# A nanobody against a Dictyostelium lysozyme

The surface this nanobody covers on probable T4-type lysozyme 2 from *Dictyostelium discoideum* spans several helices, a short strand and adjoining loops. It mixes charged side chains, small hydrophobic patches and exposed backbone.

Target sequence: MVSSLKDMLKYDEGEKLEMYKDTEGNYTIGIGHLITKNKDKNEAIKILEGEIGHTVKLNSKKEPEISSSESESLFEKDKSVAINSIENSSTLSTIYNNLDSNRKMALANMVFQMGASNVSKFKKSLKLIEEKKWAEAAIELKNSTWNTQTPKRSNRVISVFETGTLKEYK

Starting binder sequence: QWQLVESGGGLVQAGGSLRLSCTASGFTLSVYDMGWYRQTAGNEREWVAFISSGGNAGYADSVKGRFTISRDNAKNTVYLQMNSLKPEDTAVYYCATKATRPLAEDSWGQGTPVTVSS

Folding the sequences together gives this model.
């Protein structure tokens, strides 16, 4: 059962301890952690080494690999960045602070995925969320490129706004 | 509003030194990993240096041993100490927050020009 933002994001992002390229060709590791948008693998490795504080080990496939504890550490930093960006947002901070804990996690999940700037552009949806018009907010959130491009993930997150429960997170 | 402002650029002779500063306003730097990048006319931005929120640093091969990145969270500032400058280091230097997600936007400064004369 999912009960934390970390578990929610692990469900949505997965976890991979080996460095990989995402669908845009960006170097990625852990729980959806972006290393760099730079396409140079050696630069990605050097950035990752700075992030984990030591030389990166290569696995048997000669791909950089991190431990589970390092993946957790990267995630906690990424979560802190997401929460900090909400708290520093004139658009999002008041809305976030007035939400129940489950809907706080849903908004933070969106910010983790897209960043506070992009989430702030959901003006109609955010107004409906602020007014606690959950069914209308769910409809408006589905009317988005976010929903079109990542429908399974976004429908899970929208269900939290609609119902106030994490029922779609098994 | 979030801003990053670089300063400290200028004209310097080869072999000289400069210290670049990047100061944040509207947000607290301490939770962010930060980078320095540089760009010459007609080319893509090139990564120069990285510093984690915990203070661990990484460098591009072209600058390793000559440049040092550091942070002072009390001053909300990241520095790039550039020693033994070469004409090849001539560029506009940018600081940036490192995005943690592919769809998140990096925050960039306006840049500070550095010219290294031979």
């Amino acid at each position: 059962m999912v009960s934390s933002l970390k578990d929610m994001l692990k469900y949505d992002e997965g976890e991979k301890l080996e460095m990989y390229k995402d669908t845009e060709g960006n170097y990625t590791i852990g729980i959806g952690h972006l290393i760099t948008k730079n396409k140079d693998k050696n630069e990605a490795i050097k950035i990752l080494e700075g992030e984990i504080g030591h030389t990166v080990k290569l696995n048997s496939k000669k791909e950089p690999e991190i431990s589970s504890s390092e993946s957790e550490s990267l995630f906690e930093k990424d979560k802190s960045v997401a929460i900090n960006s909400i708290e520093n947002s004139s658009t999002l901070s008041t809305i976030y602070n007035n939400l129940d804990s489950n809907r706080k996690m849903a908004l933070a999940n969106m910010v983790f995925q897209m960043g506070a700037s992009n989430v702030s552009k959901f003006k109609k949806s955010l107004k409906l969320i602020e007014e606690k018009k959950w069914a209308e907010a769910a409809i408006e959130l589905k009317n988005s490129t976010w929903n079109t491009q990542t429908p399974k993930r976004s429908n899970r997150v929208i269900s939290v706004f609609e119902t106030g429960t994490l029922k779609e997170y098994k | 509003q979030w801003q990053l402002v670089e300063s400290g650029g200028g004209l310097v002779q080869a072999g000289g030194s400069l210290r670049l500063s990047c100061t944040a306003s509207g947000f607290t730097l301490s939770v962010y990993d930060m980078g320095w990048y540089r760009q010459t006319a007609g080319n893509e931005r090139e990564w120069v240096a990285f510093i984690s929120s915990g203070g661990n640093a990484g460098y591009a091969d072209s600058v390793k041993g000559r440049f040092t990145i550091s942070r002072d969270n009390a001053k909300n500032t990241v520095y790039l100490q550039m020693n033994s400058l070469k004409p090849e280091d001539t560029a506009v230097y940018y600081c940036a927050t490192k995005a943690t997600r592919p769809l998140a936007e990096d925050s960039w400064g306006q840049g500070t020009p550095v010219t290294v004369s031979s």

All structures and binding outcomes here are computational estimates, and none has been measured. Numbering runs sequentially along each chain, without an antibody scheme.

At the start, the binder's CDR1 lies against target V81 and N84, while CDR2 and nearby framework cover the target helix from E43 to E51. CDR3 reaches target L34, I35, K37 and F112. Each trial makes a substitution in the parent, the best binder so far.

## CDR3 and the target surface around L34 and V81

Trial 1 changes P to E at position 102, and the variant is predicted to bind the target far worse. The parent's proline makes a backbone hydrogen bond to target K37. With glutamate, the binder cannot be placed reliably, so contacts offer no explanation, though a charge may be unwelcome here.

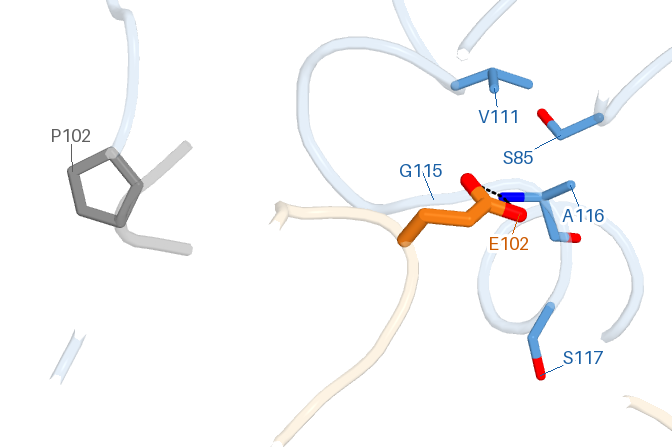
P to E at position 102 near target S85, V111 and A116, with the old binder overlaid on the new pose (old side chain gray, new orange, target residues blue). Here and below, any dashes link polar atoms that lie close in one sampled model; some don't hold up in repeat predictions, and the text doesn't count them.

In trial 2, what K to F at position 98 produces is much weaker predicted binding. The lysine hydrogen-bonds to the backbone of target L34 and I35 and forms a salt bridge with target E51. The variant has no dependable pose, but a phenyl ring can supply neither interaction.

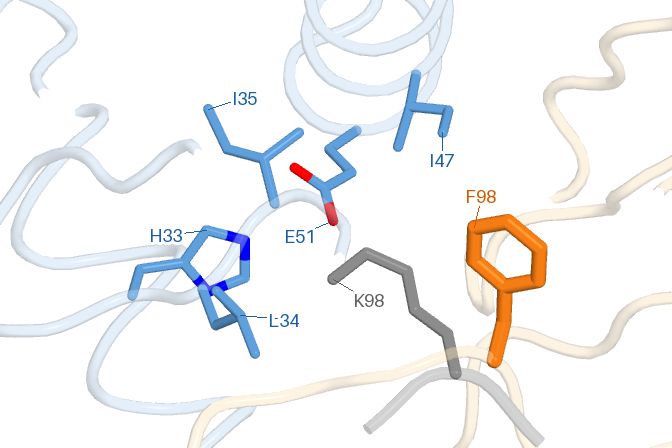
K to F at position 98, with target L34, I35, I47 and E51.

Trial 3, P to A at position 102, seems to help modelled binding. The residue trades its bond to target K37 for packing against target V81 and A82 and a backbone bond to target A116. Binder R101 gains a backbone bond to target G115, while binder T100 loses one to target L34. Removing the proline ring may let the loop settle differently. This variant becomes the parent.

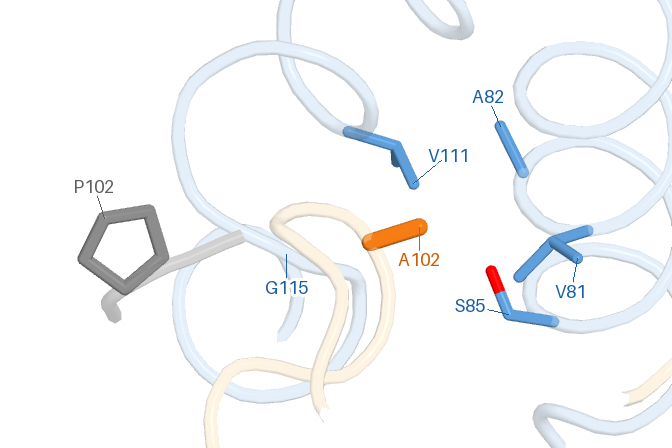
P to A at position 102, old binder overlaid on the new pose, with target V81, A82 and G115.

Introducing T to D at position 100 in trial 4 is expected to make binding weaker. Both residues touch target V81, but aspartate puts a negative charge beside target D78. Repulsion probably outweighs a new salt bridge between binder E44 and target K39.

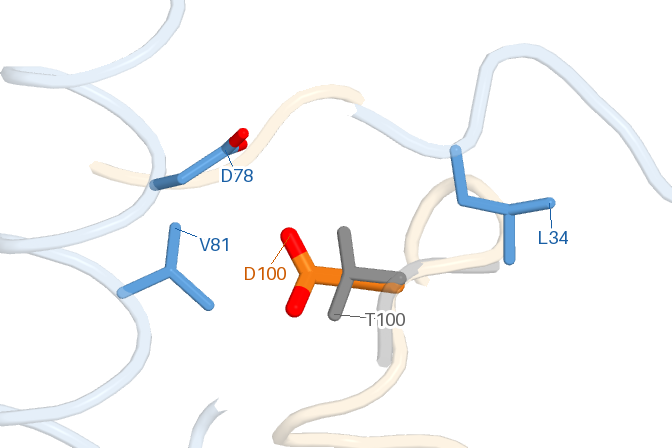
T to D at position 100, with target L34, D78 and V81.

Per the model, K to Y at position 98 in trial 5 probably impairs recognition of the target. Tyrosine still rests against target I47, but loses the salt bridge to target E51 and the bonds to the target strand. Hydrophobic contact seems a poor replacement for them.

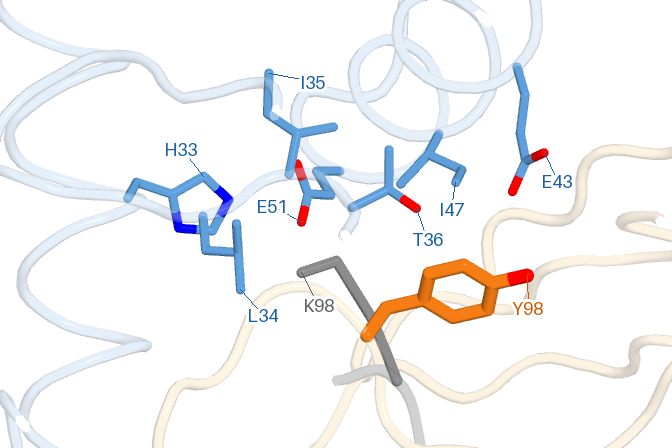
K to Y at position 98, with target L34, I35, I47 and E51.

Trial 6 changes T to F at position 100, and the variant is predicted to bind worse. The ring extends the contact with target V81 to D78, A82 and F112, but binder R101 loses its backbone bond to target G115. The extra bulk may displace the loop, so more contact need not mean a better fit.

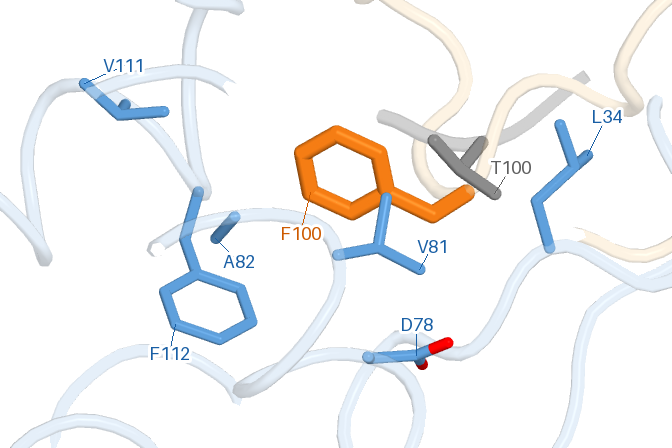
T to F at position 100, with target D78, V81, A82 and F112.

## CDR2 and the helices bearing target K46 and K77

In trial 7, G to A at position 58 produces tighter predicted binding. Glycine has no lasting contact, whereas alanine lies against target K46. The added methyl group plausibly fills a small gap beside the lysine's hydrocarbon stem. The parent now carries A58 and A102.

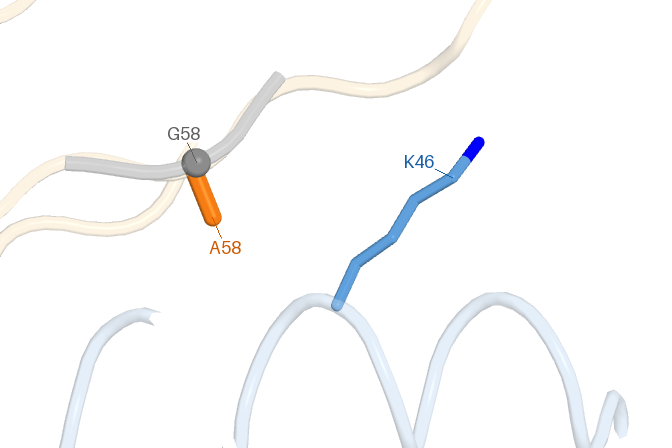
G to A at position 58, with target K46.

Trial 8, S to A at position 53, seems not to matter for computed binding. Serine only grazes target K77, and alanine has no consistent partner, suggesting that the hydroxyl contributes little. The parent is unchanged.

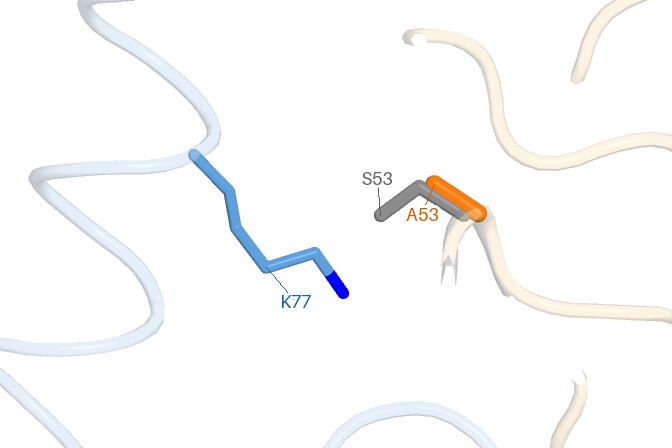
S to A at position 53, with target K77.

## CDR3 along the target strand and K37

Introducing K to M at position 98 in trial 9 is expected to weaken binding. Methionine touches target I47 but makes none of lysine's polar bonds to target L34, I35 and E51. Because it resembles lysine in length and flexibility, the result points to the charged amino group as the useful feature.

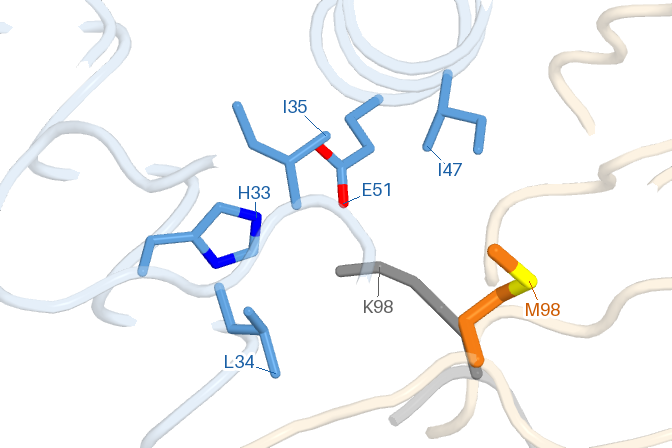
K to M at position 98, with target L34, I35, I47 and E51.

Per the model, A to V at position 102 in trial 10 probably leaves recognition intact. Valine keeps the packing against target V81 and A82 but loses the backbone bond to target A116. New contacts, such as binder R101 against target L34, may compensate. Alanine stays in the parent.

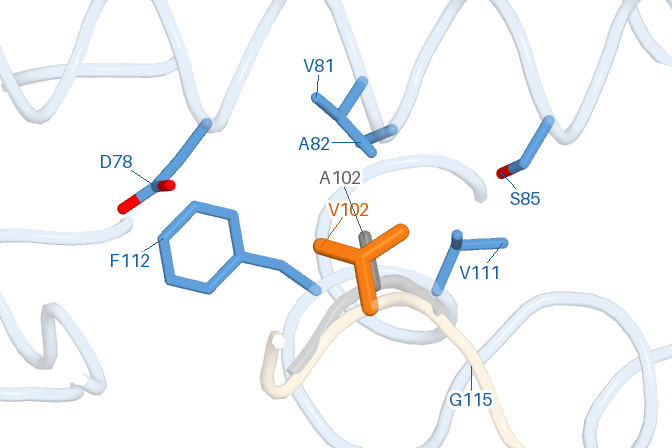
A to V at position 102, with target V81, A82 and F112.

Trial 11 applies K to Y at position 98 to the current parent, and the variant is predicted to bind worse. Tyrosine again meets target I47 and forfeits the bonds to target L34, I35 and E51. Having alanine at binder position 58 does not rescue it.

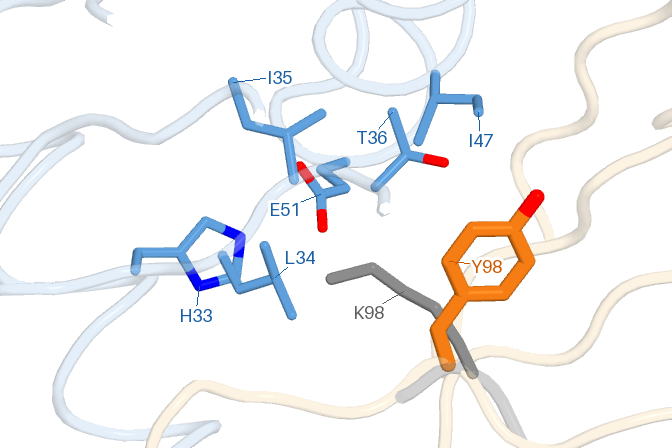
K to Y at position 98, with target L34, I35, I47 and E51.

In trial 12, what E to D at position 105 produces is essentially unaltered predicted binding. Neither acid holds a steady contact with the target, which probably explains why shortening the side chain matters little. The parent keeps glutamate.

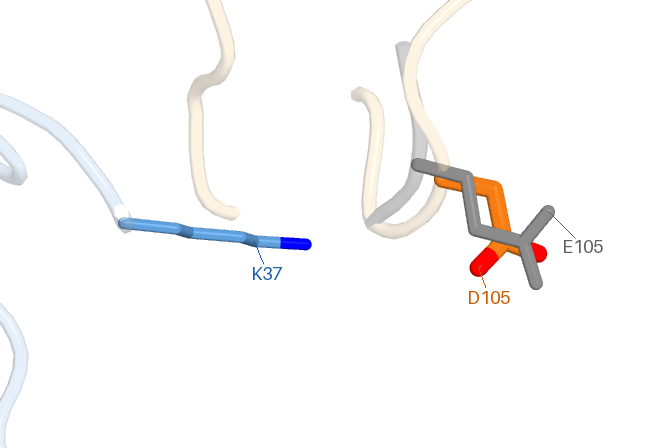
E to D at position 105, with target K37.

Trial 13, A to H at position 99, seems to make little difference to modelled binding. Alanine sits against target K37, whereas histidine only brushes target L34. Changes elsewhere may cancel: binder K98 gains a hydrogen bond to target H33, while binder N56 loses one to target G50. Histidine is not carried forward.

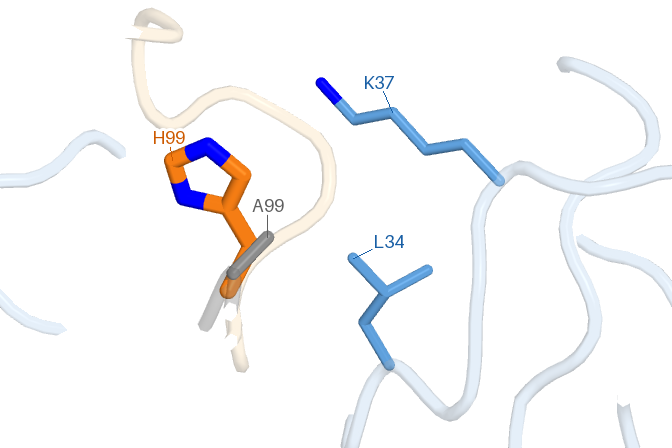
A to H at position 99, with target L34 and K37.

## The CDR2 edge of the interface

Introducing S to Y at position 53 in trial 14 is expected to leave binding about the same. Tyrosine makes fuller contact with target K77, but CDR3 loses contacts with target G115 and V81, possibly offsetting the gain. Serine remains.

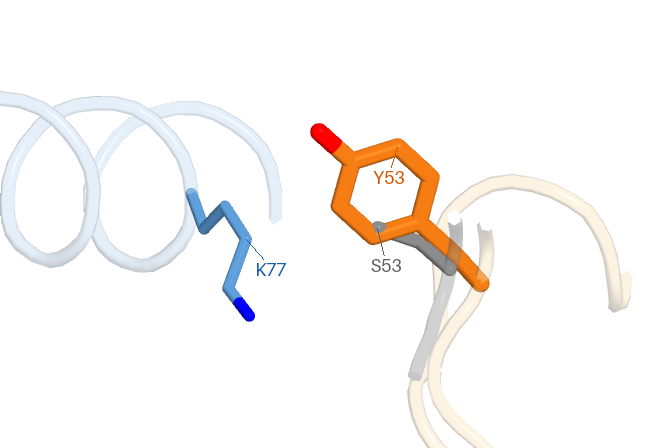
S to Y at position 53, with target K77.

Per the model, N to S at position 56 in trial 15 probably preserves recognition. Serine gives up packing against target G50 but still hydrogen-bonds to its backbone, so a smaller donor appears sufficient. The parent keeps asparagine.

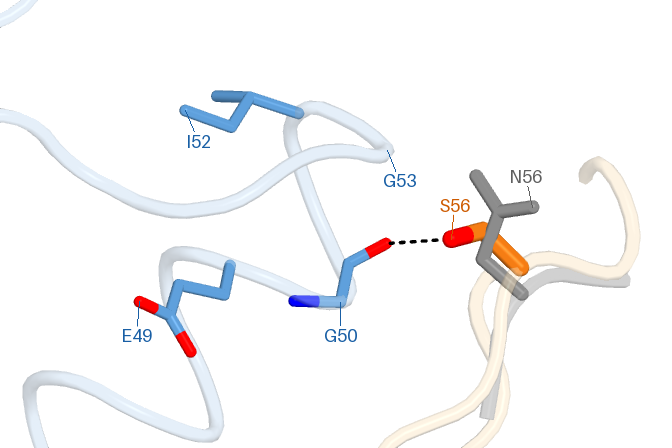
N to S at position 56, with target E49, G50 and G53.

## CDR3 beside target Q113 and M114

Trial 16 changes A to G at position 104, and the variant is predicted to bind slightly better. Glycine loses alanine's backbone bond to target K37 and only skims target K37 and M114. Binder T100 regains its backbone bond to target L34 and its packing against target D78, while binder R101 loses its bond to target G115. The small gain may come from this rearrangement of the loop. G104 joins the parent.

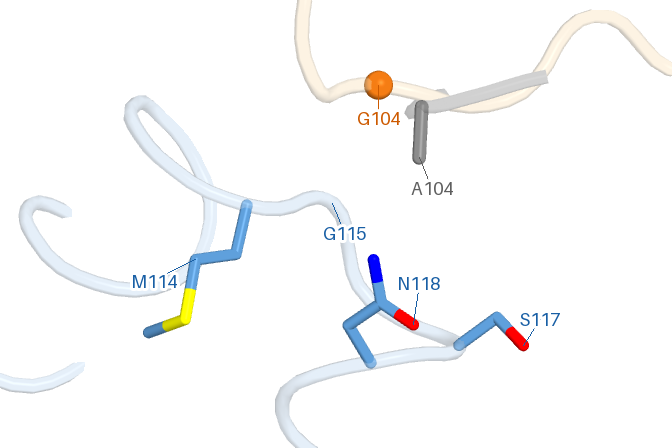
A to G at position 104, with target M114, G115 and S117.

In trial 17, L to G at position 103 produces little change in predicted binding. Leucine's packing against target Q113 gives way to glancing contact, while binder T100 gains a hydrogen bond to target D78. The leucine side chain appears dispensable, though the parent retains it.

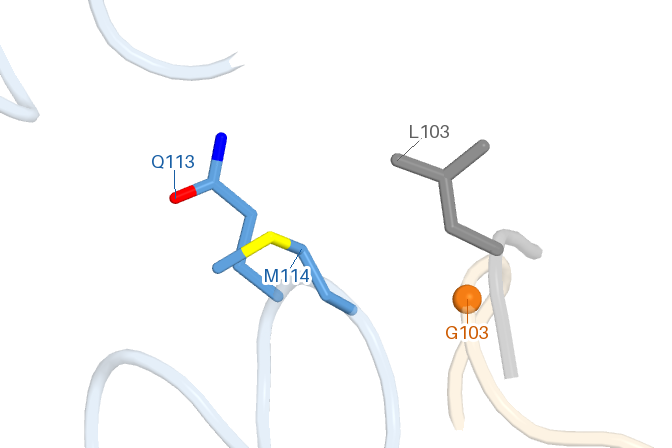
L to G at position 103, with target Q113 and M114.

Trial 18, G to M at position 104, seems not to matter for computed binding. Methionine restores the backbone bond to target K37 and lies against target F112 and G115. The contacts do not explain why this brings no gain, but the position evidently has room for a long side chain. Glycine stays.

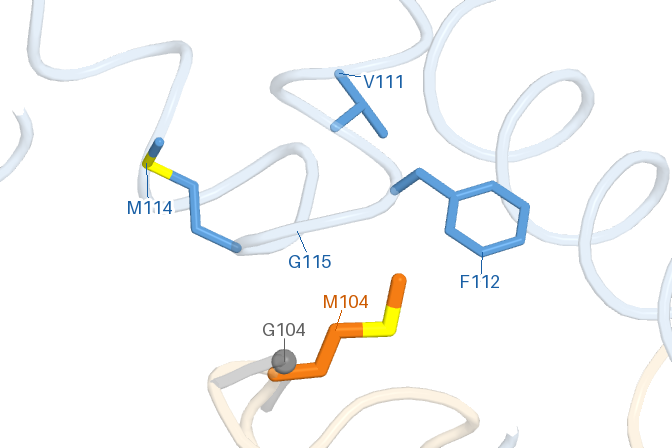
G to M at position 104, with target F112, M114 and G115.

## The whole interface

The best design is that of trial 16, combining G to A at position 58, P to A at position 102 and A to G at position 104. It is predicted to bind far better than the start, with a confidently modelled interface.

Final binder sequence: QWQLVESGGGLVQAGGSLRLSCTASGFTLSVYDMGWYRQTAGNEREWVAFISSGGNAAYADSVKGRFTISRDNAKNTVYLQMNSLKPEDTAVYYCATKATRALGEDSWGQGTPVTVSS

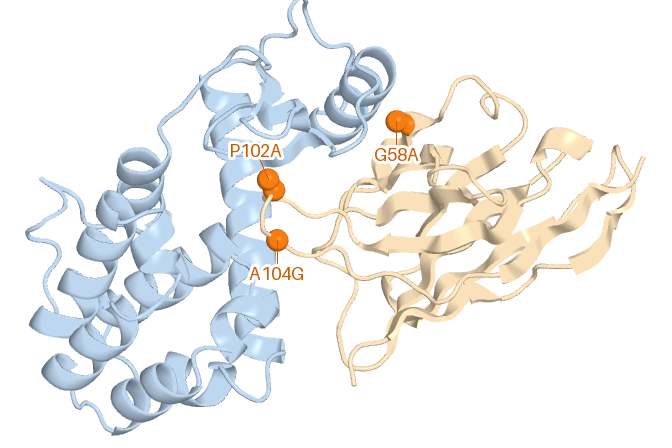
The final complex, with the target pale blue, the binder pale orange and side chains that differ from the start as orange spheres.

The predictions most clearly favor lysine at binder position 98, where it links the backbone of target L34 and I35 with target E51. They favor alanine at 58 and a compact nonpolar residue at 102, either alanine or valine. At 100, threonine does better than aspartate or phenylalanine. Glycine at 104 has a slight edge over alanine, with methionine comparable to glycine, and positions 53, 56, 99, 103 and 105 tolerate the substitutions tried.

Other positions appear to carry the interface but go untested. Binder R101 pairs with target E13 and D78, binder D33 with target K77, and binder D61 with target K46. The binder's aromatic W47 and F50 cover target I47, while its W2, V31 and Y32 line the target helix from S80 to N88.

The predictions argue against uncharged replacements at binder position 98, acids at 100 or 102, and a bulky ring at 100. They favor keeping the charge pairs and refining the fit with small side chains.